# Lab Notes: A Three-Helix Minibinder Against Arthrospira DNA Primase

The target was DNA primase from Arthrospira, possibly one domain of it. Primases make the short RNA primers that start DNA replication. Structures and outcomes here were computed, not measured: each effect on binding came from how a structure prediction model scored the interface.

Target: MKISPEFAARLARLKSQEKIRVLVFLQVPPSNHQRSPRLSPEQRKAEMVATQKAAESSLNQIKPILSQYNGKLLAPSPSLLGTIPVEITVAGVYVLSQSNAVKSIIEDQDIN

Starting design: PKKTLIELVDEYEKAIENADGDDDEEIEEAEELWEKVIEDYADNKDKRQDLEKAFELFKKFLKRR

Modelled complex:
Amino acid sequence: MKISPEFAARLARLKSQEKIRVLVFLQVPPSNHQRSPRLSPEQRKAEMVATQKAAESSLNQIKPILSQYNGKLLAPSPSLLGTIPVEITVAGVYVLSQSNAVKSIIEDQDIN
Amino acid sequence: PKKTLIELVDEYEKAIENADGDDDEEIEEAEELWEKVIEDYADNKDKRQDLEKAFELFKKFLKRR
Repeated sequence: MKISPEFAARLARLKSQEKIRVLVFLQVPPSNHQRSPRLSPEQRKAEMVATQKAAESSLNQIKPILSQYNGKLLAPSPSLLGTIPVEITVAGVYVLSQSNAVKSIIEDQDIN
Repeated sequence: PKKTLIELVDEYEKAIENADGDDDEEIEEAEELWEKVIEDYADNKDKRQDLEKAFELFKKFLKRR
């Protein structure tokens, strides 16, 4: 659901206390401007800031999960695209995947 | 050379943040880079599909075609 079948298979091979790095896509409310095919540059930047603020609310909802599962934020705040990188245990990834504040979780990987 | 996915997302965000309102060239370059990342995941179709969905969400958020 919030993690791909391939990622889930990789998680199942790891021990629950192992730490991994992931990119968490936080839930943000849909933009009213998604019905418009074009945004001005000023509207685009305003939507990015609103996304970041809404993502901060979702981040606050998952902070107890981070605390409980030895999670560490790898950035000080969510990105303007609504993502937050974290390092957390495998068990913590499963719990994050059940949170209504989380849209998706993708494993951080090297890009060749 | 070597980047992580987290670092690549950071570069994409910075390109979008720095884009001039009358000049979309930086955004186009950032989108091309993101497409290259998706191609580099060709051997992991489930991961690639997740990245494609994320990229489409980012493009819709930015109202780019």

The starting design was a 65-residue bundle of three helices. Its first helix lay along the target, with Leu5 against Ile106, Ile6 against Pro85 and Asp108, and Ile16 against Met48 and Leu81. Tyr41 on helix 2 touched Gln109 and Ile111. On helix 3, Ala54 and Phe58 met Phe25, while Phe61 met Met48 and Thr51. Near the N-terminus, Lys3 paired backbone to backbone with Ile111.

Each design below was built on the reference, the best-ranked design so far, and replaced it only by ranking better.

## Design 1: Ile16 to Leu, Glu17 to Leu, Ala54 to Val

These three swaps ranked better together, so all three were carried into the reference. Ile16 and Glu17 sat on helix 1, Ala54 on helix 3. Leu16 kept Met48 but lost Leu81, and its backbone hydrogen-bonded to Arg44. Glu17 had rested on Leu80; Leu17 covered Leu80 and Lys45. Val54 made only light contact with Leu23, Phe25 and Ile106. Replacing a charged side chain with a greasy one beside Leu80 probably suited that surface, though the three effects cannot be separated.

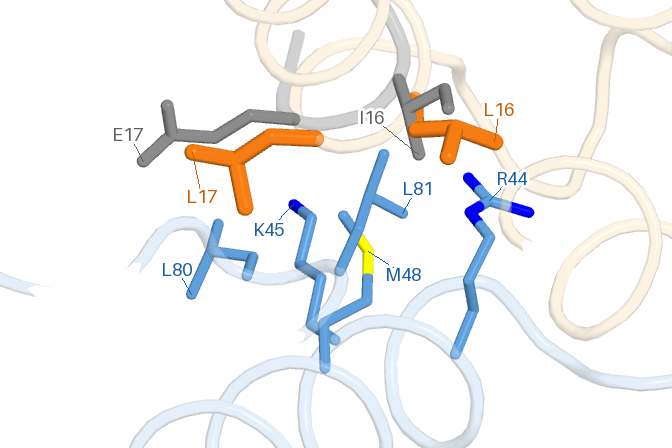
Close-up of Glu17 to Leu and Ile16 to Leu (old side chains gray, new orange, target blue) with target Arg44, Lys45, Met48, Leu80 and Leu81. Throughout, dashed lines are the polar contacts of just the one model drawn; the text goes by what most predictions agree on, which may be fewer bonds.

## Design 2: Val9 to Leu, Glu13 to His, Asp24 to Glu

This set ranked worse, and the reference stayed as it was. On helix 1, Leu9 settled more firmly on the target's Leu23, and His13 kept the contacts of Glu13 with Ser79 and Leu80, including the hydrogen bond to Leu80's backbone. On helix 2, Asp24 had formed a salt bridge with the target's Arg38, and Glu24 did not. The longer acid may simply have fitted less well there, but the swaps came together and the blame stays open.

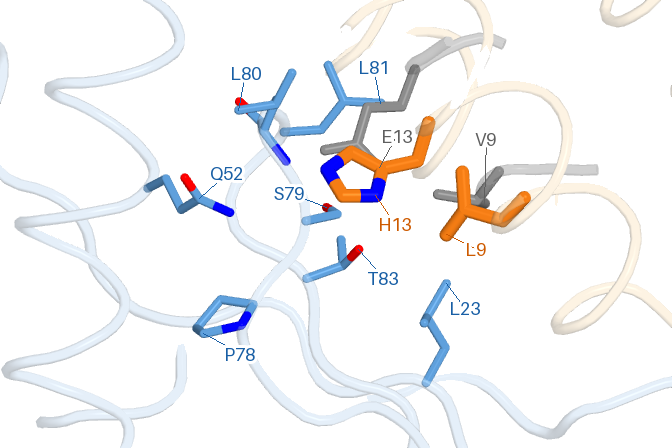
Close-up of Glu13 to His and Val9 to Leu with target Leu23, Gln52, Pro78, Ser79, Leu80, Leu81 and Thr83.

## Design 3: Lys2 to Arg, Asp46 to Leu, Arg64 to Gln

The trio was expected to hurt binding, and none of it was kept. Arg2, near the N-terminus, preserved the salt bridge of Lys2 with the target's Asp110. On helix 3, Asp46 had paired with Arg10 of the target despite lying close to the like-charged Glu6; Leu46 held no lasting contact. Gln64, in the C-terminal tail, lost the touch of Arg64 on Pro37 and Arg38. An uncharged Leu cannot pair with Arg10, which probably mattered, although the whole pose also shifted.

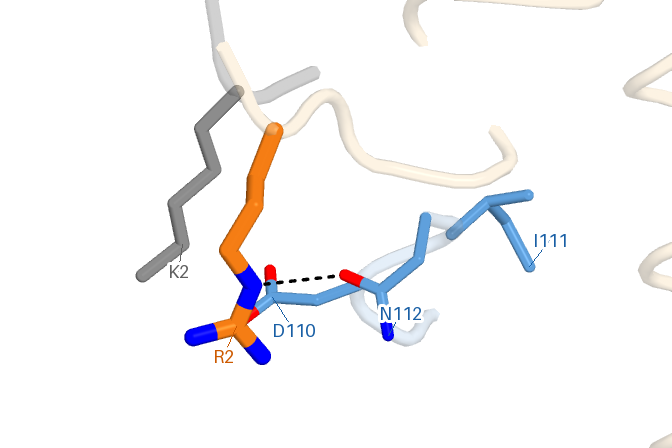
Close-up of Lys2 to Arg with target Asp110, Ile111 and Asn112.

## Design 4: Leu8 to Val, Ala19 to Asn

Both swaps were dropped after the pair ranked worse. Val8, on helix 1, still touched the target's Ile111, as Leu8 had. Asn19, in the loop after that helix, kept the backbone hydrogen bond to Arg44. Elsewhere, Tyr41 gained a hydrogen bond to the backbone of Asp110 while Lys47 lost its own. These contacts do not explain the result; the smaller Val may have filled its place less fully.

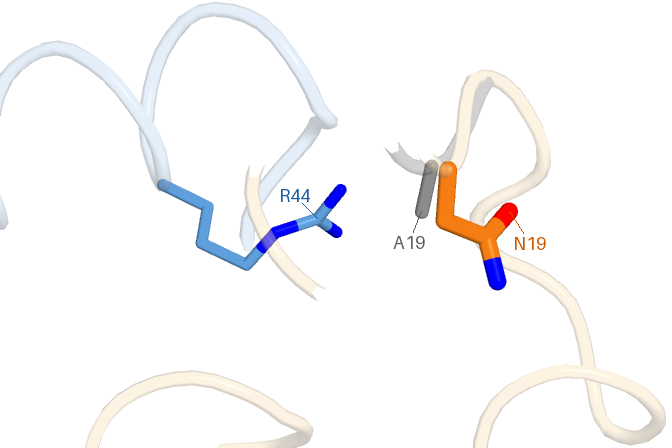
Close-up of Ala19 to Asn with target Arg44.

## Design 5: Leu5 to Phe

This single swap ranked better, and Phe5 joined the reference. Leu5, near the start of helix 1, had rested on the target's Ile106, with its backbone bonded to Asp108 and Gln109. Phe5 kept all of that and spread onto Gln109 and Ile111 as well. The larger aromatic ring probably covered more of this edge. Because nothing else was changed, the predicted gain belongs to this swap.

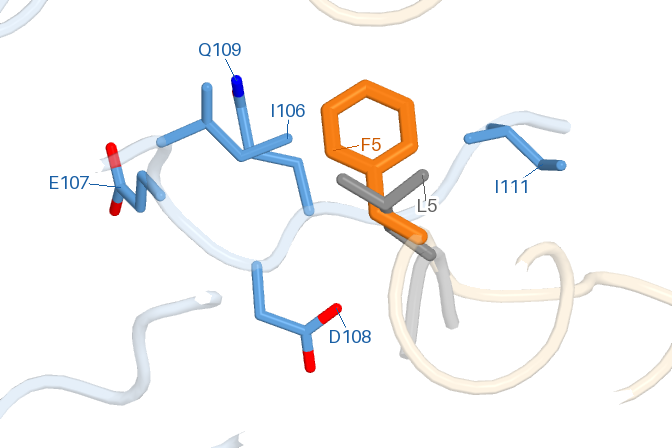
Close-up of Leu5 to Phe with target Ile106, Glu107, Asp108, Gln109 and Ile111.

## Design 6: Lys47 to Arg, Lys60 to Glu, Lys63 to Arg

Together these ranked far worse, leaving the reference unchanged. On helix 3, Arg47 kept the hydrogen bond to Asp110's backbone but lost the contact of Lys47 with Gln109. Lys60 had only grazed Val28 and Thr51, and Glu60 held nothing. Lys63, in the tail, had lain against Arg38 despite the like charge; Arg63 did not. Arg64 gained a salt bridge with Glu47, while Asp22 lost one with Arg44. Turning position 60 negative in a region that holds the target's Glu47 was probably unfavorable, though no swap was tested alone.

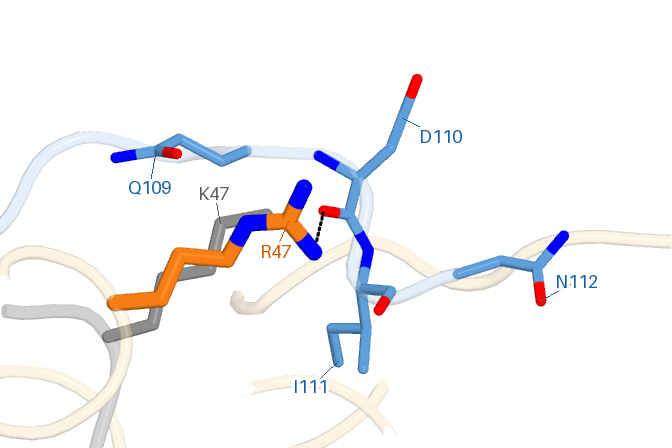
Close-up of Lys47 to Arg with target Gln109, Asp110, Ile111 and Asn112.

## Design 7: Leu8 to Tyr, Phe61 to Met, Arg64 to Asp

The result ranked far worse, and all three swaps were discarded. Tyr8 still met Ile111. Phe61, near the end of helix 3, had touched Arg44, Glu47, Met48, Thr51 and Leu81 of the target; Met61 kept only Leu81. Asp64 lost the faint contact of Arg64 with Pro37. The pose shifted too, so the cause is uncertain, but losing the broad aromatic ring at position 61 is a plausible part of it.

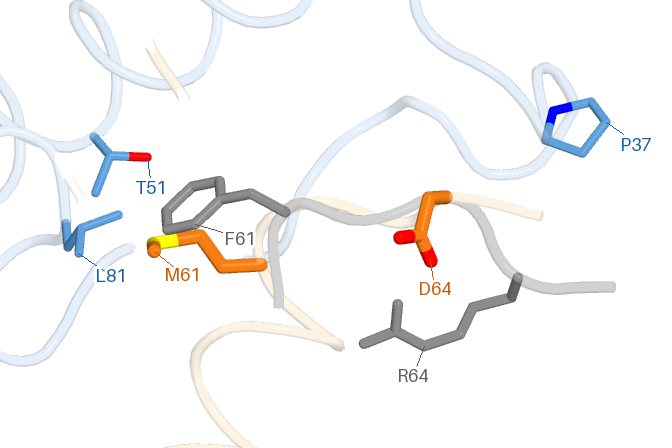
Close-up of Phe61 to Met and Arg64 to Asp, the old binder laid onto the new pose, with target Pro37, Thr51 and Leu81.

## Design 8: Phe61 to Ile

Made alone, this swap ranked worse and was not kept. Ile61 still touched the target's Arg44, Glu47 and Met48, but gave up Thr51 and Leu81. Lys63 gained contact with Leu39 and a salt bridge with Glu47, and Asp22 lost its salt bridge with Arg44. The smaller, non-aromatic side chain probably covered too little of the patch that Phe61 had filled.

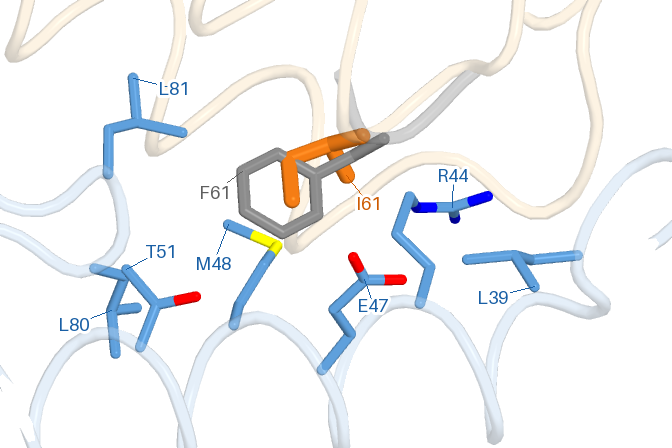
Close-up of Phe61 to Ile with target Leu39, Arg44, Glu47, Met48, Thr51, Leu80 and Leu81.

## Design 9: Asp50 to Glu, Leu57 to Ile, Lys63 to Arg

A far worse ranking followed, and the reference held. On helix 3, Glu50 kept the contact with Ile106 and added a hydrogen bond to Ser4. Ile57 kept Phe25 but lost Leu81, which Leu57 had also touched. Arg63 still lay against Arg38, like charge beside like charge. Lys53 lost its contact with Phe25, and Asp22 its salt bridge with Arg44. The different shape of Ile at position 57 may have cost some greasy contact, but that hardly accounts for so large a drop.

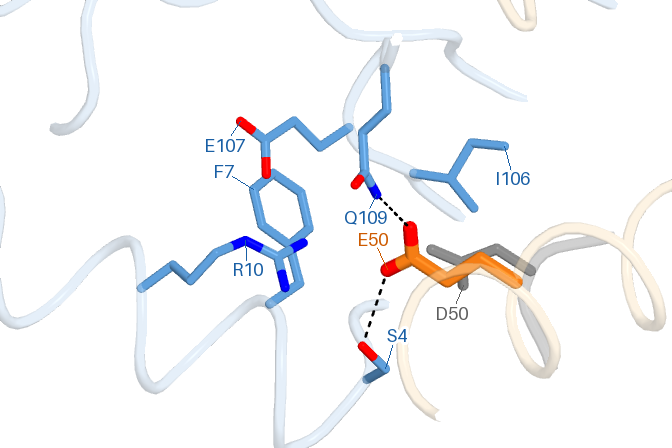
Close-up of Asp50 to Glu with target Ser4, Phe7, Arg10, Ile106, Glu107 and Gln109.

## Design 10: Ile6 to Thr, Tyr12 to Glu, Ala19 to Phe

This combination ranked better, and all three swaps entered the reference. On helix 1, Ile6 had touched Pro85 and Asp108; Thr6 kept Pro85 and the backbone bond to Asp108, and its side chain hydrogen-bonded to Asp108 as well. Glu12 grazed Leu81 much as Tyr12 had. Phe19 kept the backbone bond to Arg44 and laid its ring against that residue. Elsewhere, Lys45 gained a salt bridge with Glu6, while Asp22 lost one with Arg44. A polar Thr probably suits the charged Asp108 better than Ile did, but credit cannot be divided.

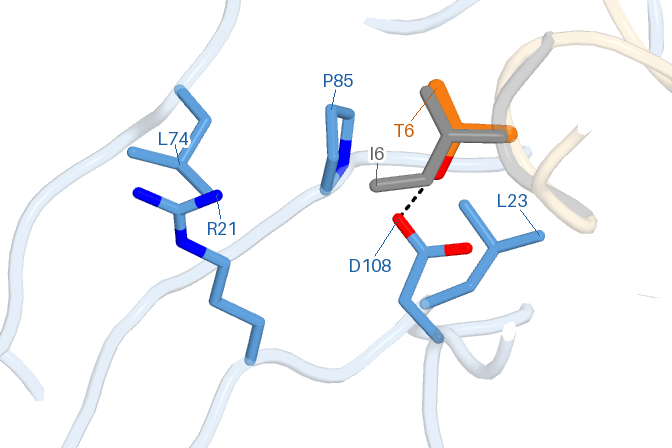
Close-up of Ile6 to Thr with target Arg21, Leu23, Leu74, Pro85 and Asp108.

## Design 11: Glu13 to Tyr, Leu51 to Met, Lys63 to Arg

These swaps ranked far worse and went no further. Glu13 had hydrogen-bonded to Leu80's backbone; Tyr13 lost that bond while spreading over Ser79, Leu80 and Leu81. On helix 3, Met51 lost the contact of Leu51 with Ile111. Arg63 only grazed Pro37, where Lys63 had lain against Arg38. The extra aromatic surface at position 13 probably did not repay the lost hydrogen bond, though the other swaps may have contributed.

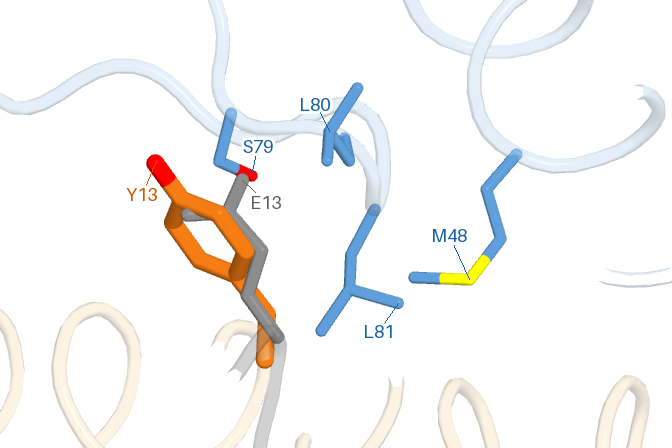
Close-up of Glu13 to Tyr with target Met48, Ser79, Leu80 and Leu81.

## Design 12: Lys60 to Arg, Lys63 to Gly

The pair ranked better and was carried forward. Lys60 had made only slight contacts. Arg60 formed a salt bridge with the target's Glu47, hydrogen bonds to Thr51 and the backbone of Pro29, and contact with Ser31. Lys63 had sat beside like-charged Arg38; Gly63 bonded to Arg38 through its backbone instead. Asp24 and Glu31 both gained salt bridges with Arg38. Opposite charge at Glu47 and relief of repulsion at Arg38 probably both helped, but their shares are unknown.

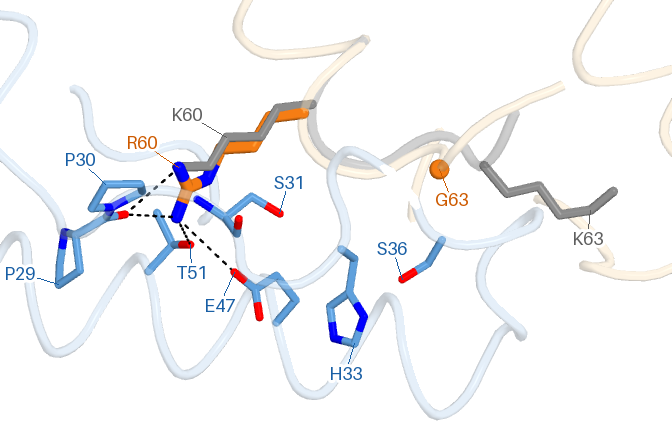
Close-up of Lys60 to Arg and Lys63 to Gly with target Pro29, Pro30, Ser31, His33, Ser36, Glu47 and Thr51.

## Design 13: Glu13 to Pro, Leu17 to Met, Leu51 to Trp

This set ranked far worse, and the reference stood. The model could not place the binder with any certainty, so the new contacts cannot be read. Before the swaps, Glu13 bonded to Leu80's backbone, Leu17 covered Met48 and Leu80, and Leu51 met Ile111. Pro commonly disrupts helices, so placing it within helix 1 is a likely culprit, but the bulky Trp51 cannot be excluded.

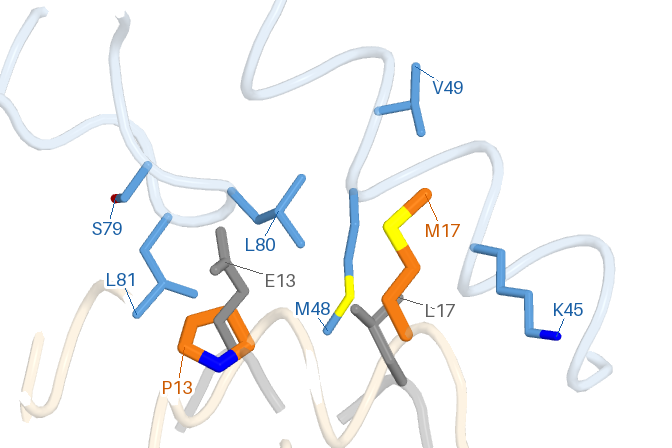
Close-up of Leu17 to Met and Glu13 to Pro with target Lys45, Met48, Val49, Ser79, Leu80 and Leu81.

## Design 14: Leu17 to Met

On its own, this swap ranked about level with the reference, which was left unchanged. Met17 kept Met48 and Leu80 and added Lys45, while Phe61 lost its backbone hydrogen bond to Arg44. Met and Leu are both greasy and similar in size, which probably explains the small effect.

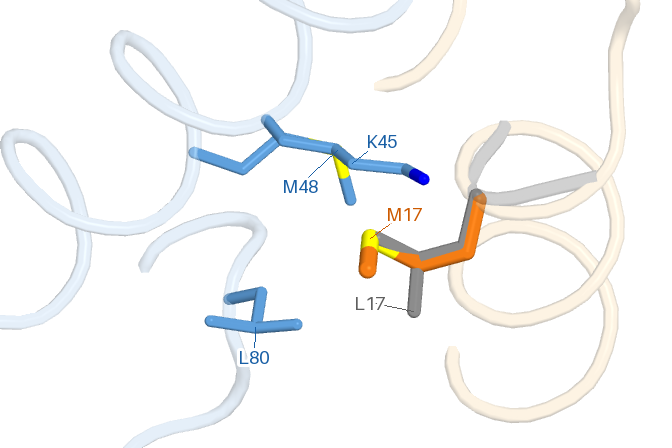
Close-up of Leu17 to Met with target Lys45, Met48 and Leu80.

## Design 15: Leu17 to Asn

Again the ranking hardly moved, and Leu17 was retained. Asn17 only skimmed Lys45, Met48 and Leu80, where Leu17 had rested firmly on the last two. Losing greasy contact at no clear predicted cost suggests that this position carries little of the interface.

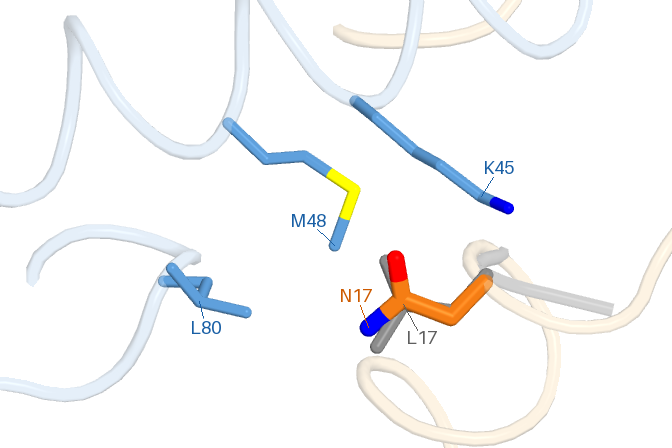
Close-up of Leu17 to Asn with target Lys45, Met48 and Leu80.

## Design 16: Asp46 to Glu, Leu51 to Ile

The two swaps were expected to hurt binding, and neither was adopted. Glu46 kept the salt bridge with Arg10 but lost the hydrogen bond of Asp46 to Gln109. Ile51 lost the contact of Leu51 with Ile111. Glu31 and Tyr41 also lost bonds, to Arg38 and to Ile111's backbone. The longer acid probably suited this spot less well than Asp, though Ile51 may share the blame.

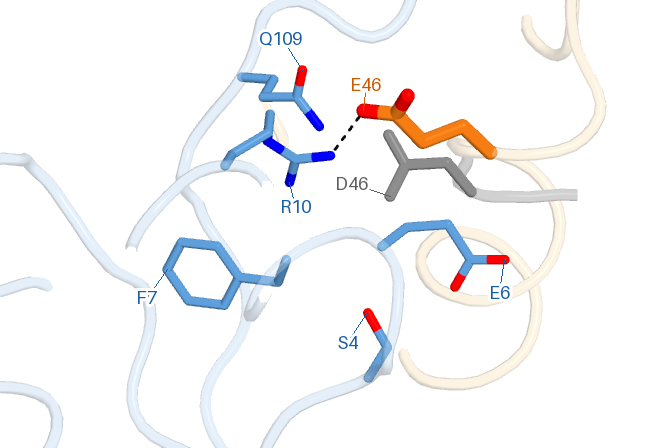
Close-up of Asp46 to Glu with target Ser4, Glu6, Phe7, Arg10 and Gln109.

## The best design

The reference set by design 12 remained the best overall, and it ranked far better than the starting design. It carried Phe5, Thr6, Glu12, Leu16, Leu17, Phe19, Val54, Arg60 and Gly63.

Final design: PKKTFTELVDEEEKALLNFDGDDDEEIEEAEELWEKVIEDYADNKDKRQDLEKVFELFKRFLGRR

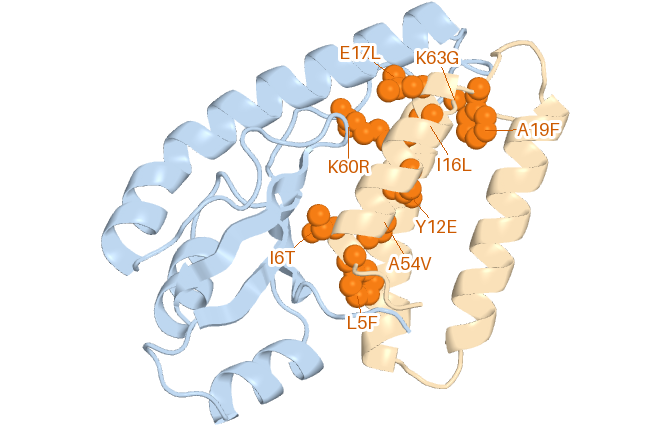
The whole final complex, with the target pale blue, the binder pale orange, and the side chains that differ from the start shown as orange spheres.

## What this target wants from a binder

The predictions favor large aromatic side chains at two places. Phe5 covers Ile106, Gln109 and Ile111, and Phe61 fills the patch around Met48, Thr51 and Leu81. Each has support from a swap made alone: Leu5 to Phe ranked better, and Phe61 to Ile ranked worse.

Charge needs matching. Arg60 reaches Glu47, and Asp46 pairs with Arg10; designs with Glu60, Leu46 or Glu46 all ranked worse, though always alongside other swaps. Near Arg38, acids at positions 24 and 31 look useful, and Gly63 looks safer than a positive side chain. Every design with Arg63 ranked far worse, but never with that swap alone.

Polar partners suit exposed backbone and acids: Glu13 bonds to Leu80's backbone, and Thr6 to Asp108. Leu51 appears well matched to Ile111, since designs carrying Met, Trp or Ile there all fell, again in company. Position 17 is forgiving, with Leu, Met and Asn ranking about equally.

Best avoided, then, are a smaller side chain at 61, a negative charge at 60 and, more tentatively, Pro within helix 1. Whether any of these designs truly binds remains unknown.